# Fitting a minibinder to an SMP-30/gluconolactonase/LRE family protein

The target, an SMP-30/gluconolactonase/LRE family protein from Actinomycetes, possibly a single domain of it: MWFTDPTYGLFQPGEGHPGEREYGGCHVFRLDPDGVLEAVATDLEQPNGLALSPDGAVLYVSDTSVISDRAGDGNHHVRRFAVVTGDDGRRRLTGGEVLHVCERGVVDGFRVDDAGRLWCSSEDAVLVLSPEGELLGRVPVPEVVANVCFGPDNAHGGQDLYVAASTSLYRIATRVRGAEPR

The starting design, a 68-residue minibinder: NELLEIFDAIAKKYPDSNSAEAKLAYLLIIDSMKKDGIDESEGSPTLKEFLKKFESLKIKSYSVLNDN

Structure prediction before any mutation:
Amino acid sequence: MWFTDPTYGLFQPGEGHPGEREYGGCHVFRLDPDGVLEAVATDLEQPNGLALSPDGAVLYVSDTSVISDRAGDGNHHVRRFAVVTGDDGRRRLTGGEVLHVCERGVVDGFRVDDAGRLWCSSEDAVLVLSPEGELLGRVPVPEVVANVCFGPDNAHGGQDLYVAASTSLYRIATRVRGAEPR
Amino acid sequence: NELLEIFDAIAKKYPDSNSAEAKLAYLLIIDSMKKDGIDESEGSPTLKEFLKKFESLKIKSYSVLNDN
């Protein structure tokens, strides 16, 4: 299981331990079924959303540190990590190149569809990125988008995209399907 | 009903009613119930309370594809 600990590293990574971040920062973590907890990406400033590629070989992580500090000097990008298996059989991350830099604001929540495209929150749209970070399109939303997800199957083989924005929920009909965690 | 058990588990996962994740979970549940013909009266007290908390949210619908 992968998760992030962004601005409140006081959140209990590994259960119920409040206070300062136990691993010395805001990181991406892996929690194993046997209870082992490891910080697997530590070169992020304020990790936020994350999602796996459909085959699980890539982990995308947004870094939003620009929103928690002084006049916009922080990160406002999405990173791309390769998922690899270490010698001990535990999965870890390599790479971590910047996939996409936001022109305005940050990517808060995002999801990956079954073709590997990223559907990203932004200040005025849902941005659709290729697996390589190329902007493929925009779905305009007239307010700041906080997060997205895919709904149940619709009548045409796709799923609606659900959008949580500042004041409203949006239901956007599409012909695409979200990547299912398997 | 297995779907109702899933919806109950989702409702219990998101006790913070103001989060984006809770609002998305609400929309997922109501649309799934409508799709499968499940009435909200069939839900657990926890699920009913969760749904009532969000019933006044404004939901807007768009299409990025006009017909398929």

The site is mostly beta strand. The binder's second helix lies across the target's Asn147 to Cys149, Tyr162 and Leu169, while a binder strand pairs with target Leu169 to Ala173. A short tail continues to target Thr174 and Arg175.

Every structure and binding outcome here is computed, and none is measured. Each mutant is made from the best design so far, the incumbent, and compared with it.

## The tail and the paired strand

How does the L65S mutant bind compared with the incumbent? About equally well, by prediction. Leu65 in the binder's tail rests against target Thr174 and Arg175, whereas the small, polar serine makes no lasting contact. Neighbouring Val64 also loses its touch on target Val139 and its backbone hydrogen bond to Ala173. These contacts seem dispensable here, but with no gain, the incumbent stays.

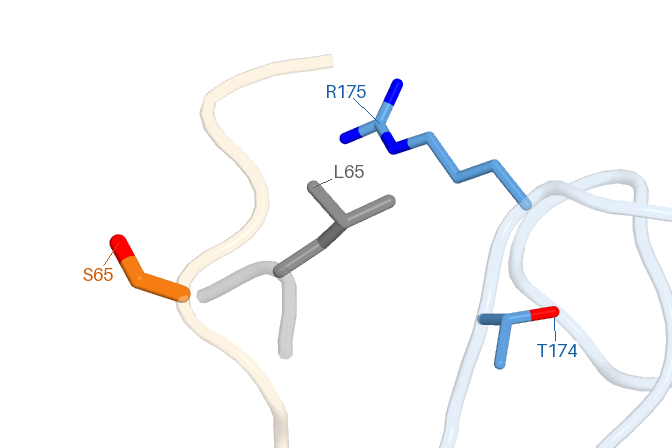
L65S beside target Thr174 and Arg175, with the old side chain gray, the new one orange and target residues blue. Dashes in these pictures mark polar contacts in a single prediction; the description keeps to bonds found in a majority of the models.

Would K60A, S61Y and D67E together disrupt binding? Yes, severely, in the prediction. Binder Lys60 lies against target Ser168 and Tyr170, Ser61 hydrogen-bonds to Arg171, and Asp67 only grazes Arg175. The mutant has no reliable placement. Shortening one strand side chain and enlarging the next could each upset the pairing.

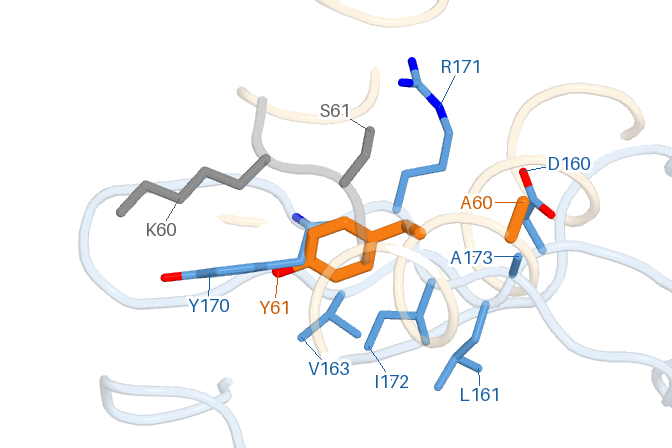
K60A and S61Y laid onto the earlier pose, near target Tyr170 to Ala173.

## The helix face

How does a mutant with E21L, L24Y and L27Y stack up against the incumbent? Far behind on predicted binding, without a convincing pose. On the binder's helix, Glu21 hydrogen-bonds to target Asn147, Leu24 nestles among Asn147 to Cys149 and Tyr162 to Ala164, and Leu27 covers Tyr162 and Leu169. Leucine cannot make that hydrogen bond, and two tyrosines may crowd the face, but no single swap can be blamed.

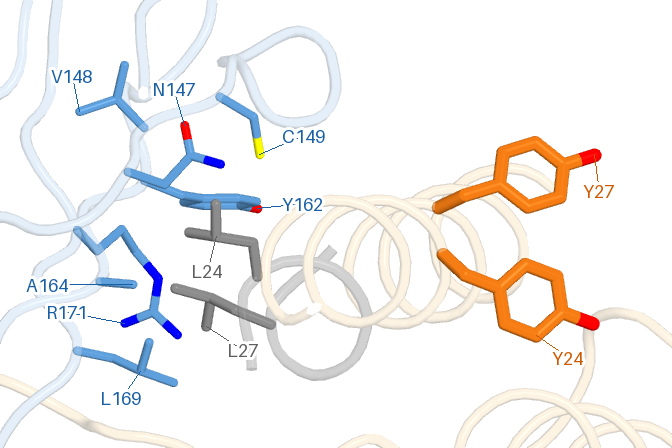
L24Y and L27Y laid onto the earlier pose, near target Asn147, Cys149, Tyr162 and Leu169.

## The strand and its flanking loops

Which binds more strongly, K60P or the incumbent? The incumbent, by a wide computed margin. Binder Lys60 makes backbone hydrogen bonds with target Leu169 and Arg171. Proline lacks the amide hydrogen that such pairing needs, which may be why the mutant finds no dependable pose.

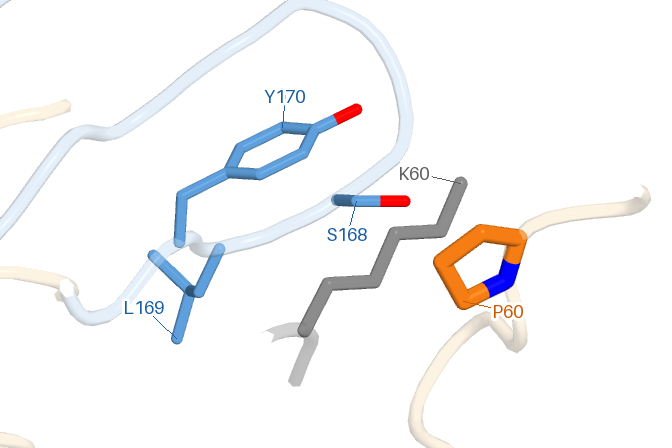
K60P laid onto the earlier pose, beside target Ser168, Leu169 and Tyr170.

Does K60M weaken or strengthen binding? It greatly weakens predicted binding, again leaving the pose uncertain. Methionine keeps a normal backbone and roughly lysine's length, so backbone chemistry cannot be the whole story. The spot beside target Ser168 and Tyr170 may prefer a polar side chain.

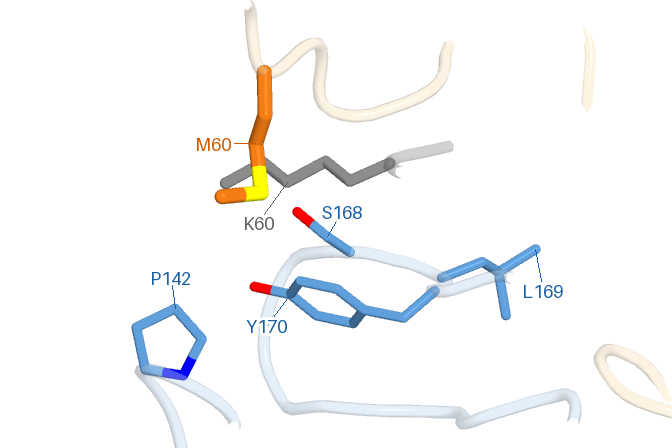
K60M laid onto the earlier pose, near target Pro142 and Ser168 to Tyr170.

What is the expected outcome of combining L57K, K58E and L65I? Probably much poorer binding, with no trustworthy pose. In the loop before the binder's strand, Leu57 touches target Leu169 and Lys58 bonds to its backbone. The swaps put a charge at that greasy contact, reverse the charge next door and reshape the tail. Since the tail tolerates serine at 65, the loop swaps are the likelier suspects.

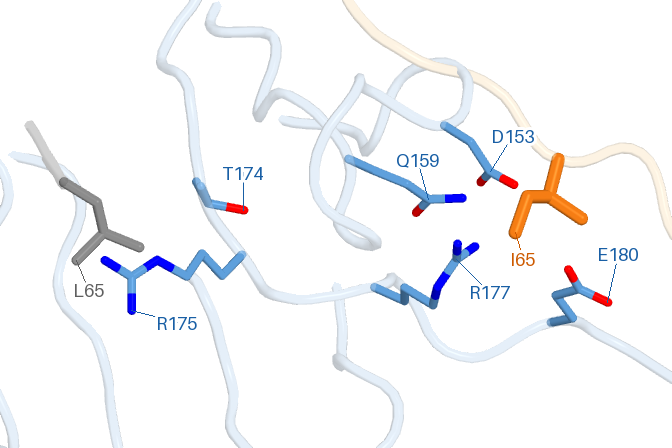
L65I laid onto the earlier pose, near target Thr174 and Arg175.

How does a mutant with L57I and V64L bind compared with the incumbent? It is predicted to bind more tightly, and becomes the new incumbent. Binder Ile57 still meets target Leu169. Leu64, like valine, sits against Val139, Ile172 and Thr174 and bonds to the backbone of Ala173. Both swaps keep hydrophobic carbon at hydrophobic spots and may fit more snugly, but the unchanged partners don't explain the gain.

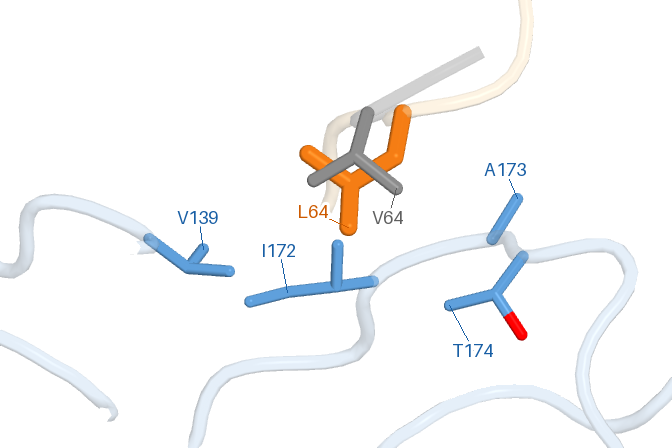
V64L among target Val139, Ile172, Ala173 and Thr174.

Would E2R, K58P and K60H together disrupt binding? No, they enhance predicted binding, and all three are carried forward. Binder His60 keeps both backbone bonds and the Tyr170 contact, and now hydrogen-bonds to target Ser168, consistent with a polar preference. Pro58 retains the backbone bond to Leu169, presumably through its carbonyl, and may stiffen the loop. Position 2, in the first helix, has no steady target contact either way, while binder Asp31 slips off target Pro152. The three swaps share the credit.

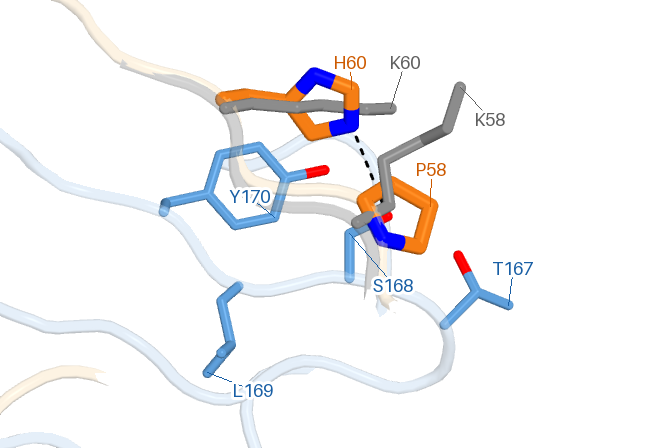
K60H and K58P beside target Thr167 to Tyr170.

## Across the helix and strand

How does a mutant with K23M, L28Y and H60W stack up? Far behind the incumbent in predicted binding, with no settled pose. On the binder's helix, Lys23 leans on target Leu169 and Leu28 on Tyr162, while His60 supplies the bond to Ser168. The swaps remove a charge and add two bulky rings. Trouble with the largely nonpolar tryptophan would fit the pattern at 60, though it is not tested alone.

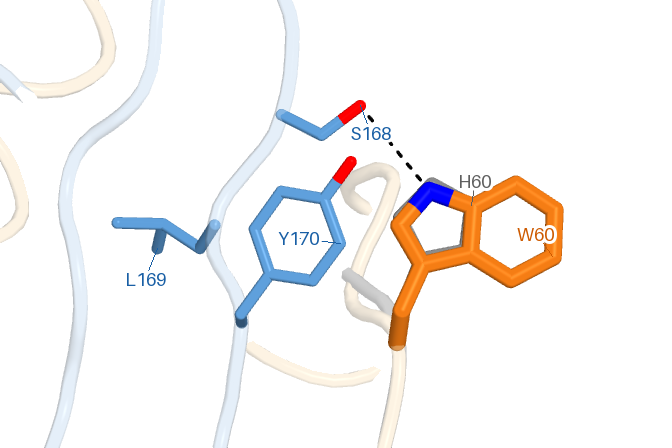
H60W beside target Ser168, Leu169 and Tyr170.

Which binds more strongly, L24V or the incumbent? The incumbent is predicted to be far stronger. Valine on the binder's helix still reaches target Cys149, Tyr162 and Ala164, but loses Asn147, Val148 and Val163. New contacts from binder Tyr26 to target Leu169 and from Ile57 to Ser168 don't compensate. The hollow appears to need leucine's reach.

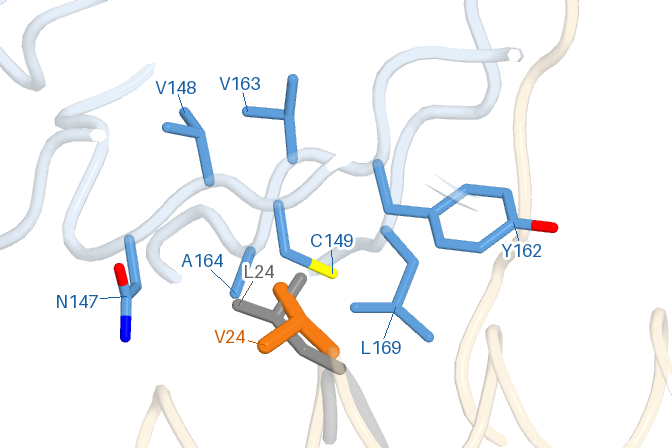
L24V among target Asn147 to Cys149 and Tyr162 to Ala164.

Does L64A weaken or strengthen binding? It weakens it, according to the prediction. In the incumbent, binder Leu64 touches target Trp119 as well as Val139, Ile172 and Thr174. Alanine loses all of these and keeps only the backbone bond to Ala173, suggesting that this patch rewards a sizeable hydrophobic side chain.

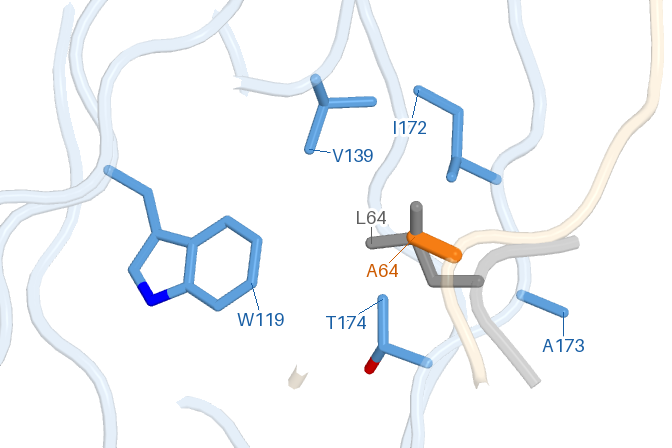
L64A beside target Trp119, Val139 and Ile172 to Thr174.

What is the expected outcome of E21N with S63G? Probably much weaker binding. The shorter, neutral Asn21 on the binder's helix loses the hydrogen bond to target Asn147. Position 63 only brushes the target, but glycine may loosen the strand. The binder shifts: its Ile59 gains a contact with target Arg171, but Tyr62 loses its backbone bond to Ala173 and Leu64 leaves Trp119. Either swap could be responsible.

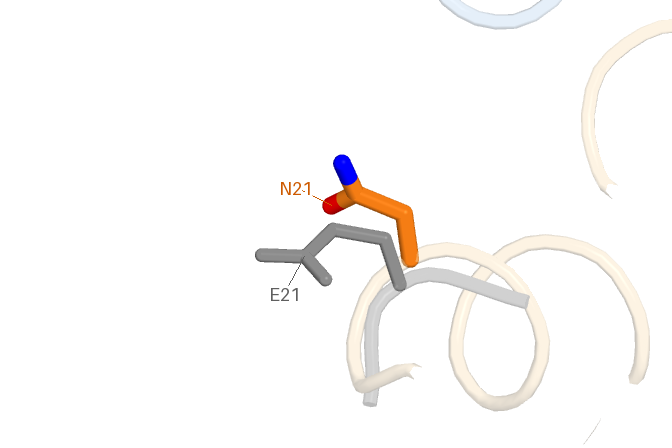
E21N, with the old binder laid onto the new pose and no target residue close enough to draw.

## The helix and the loop leading into it

How does the P15A mutant bind compared with the incumbent? More tightly, by prediction, so it takes over. Neither proline nor alanine in this binder loop makes steady contact with the target, so contacts offer no explanation. Freeing the backbone might help the following helix settle.

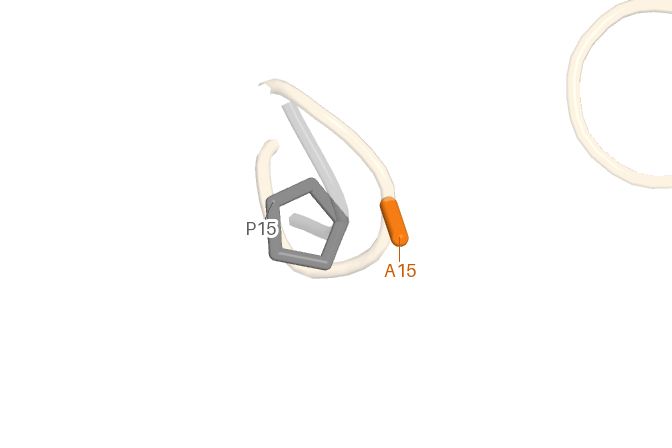
P15A, with the old binder laid onto the new pose and no target residue close enough to draw.

Would L27F disrupt binding? Yes, predicted binding falls. The ring on the binder's helix keeps leucine's contacts with target Tyr162 and Leu169 and adds Tyr170 and Arg171, while binder Tyr26 also reaches Leu169. Extra contact need not mean a better fit, and the ring may crowd the junction of helix and strand.

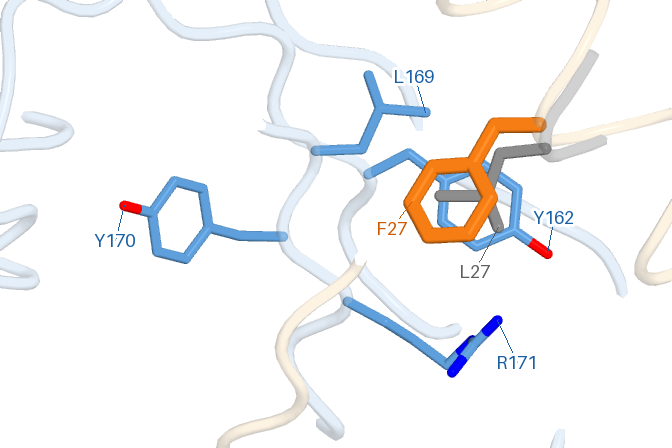
L27F beside target Tyr162 and Leu169 to Arg171.

How does L28I stack up against the incumbent? Roughly level in predicted binding, so leucine stays. This binder helix position keeps target Tyr162 and trades Gly151 for Cys149. Either aliphatic shape seems to serve.

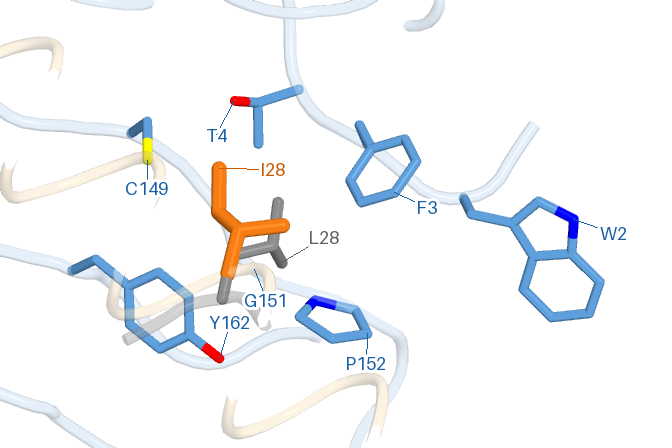
L28I near target Cys149, Gly151, Pro152 and Tyr162.

## What this target wants

The best design carries E2R, P15A, L57I, K58P, K60H and V64L. It is predicted to bind far better than the start, with a confidently modelled interface.

Its sequence: NRLLEIFDAIAKKYADSNSAEAKLAYLLIIDSMKKDGIDESEGSPTLKEFLKKFESIPIHSYSLLNDN

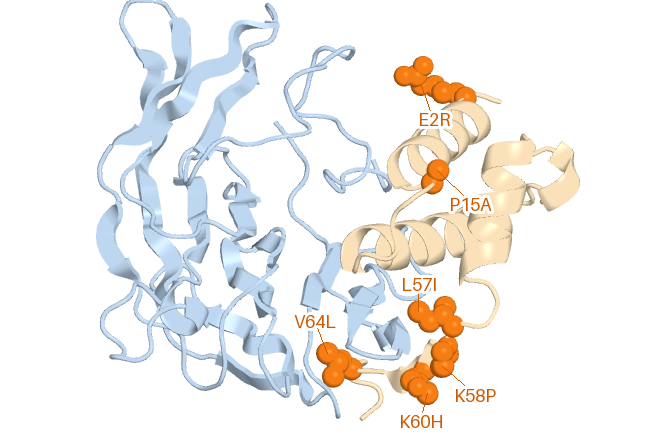
The final complex, with the target pale blue, the binder pale orange and side chains that differ from the start as orange spheres.

On the binder's helix, the predictions favor leucine at 24 and 27 and leucine or isoleucine at 28, all around target Tyr162. Polar contacts border them: binder Glu21 to target Asn147, Asp31 to Tyr162 and Arg171, and Lys35 to the Asp153 backbone. These persist in the best design, though none is tested alone.

Along the binder's strand, they favor unbroken backbone pairing with target Leu169, Arg171 and Ala173, and a polar residue at 60, histidine in the best design, beside Ser168. Hydrophobic side chains flank the strand, with Ile57 against target Leu169 and Leu64 against Val139. Position 65 is more forgiving, and alanine beats proline at 15.

The predictions argue against shrinking 24 or cutting 64 to alanine, an aromatic ring at 27, and proline or methionine at 60. Tyrosine at 24, 28 or 61, a charge at 57 and glycine at 63 also deserve caution, although each fares badly only in company with other swaps.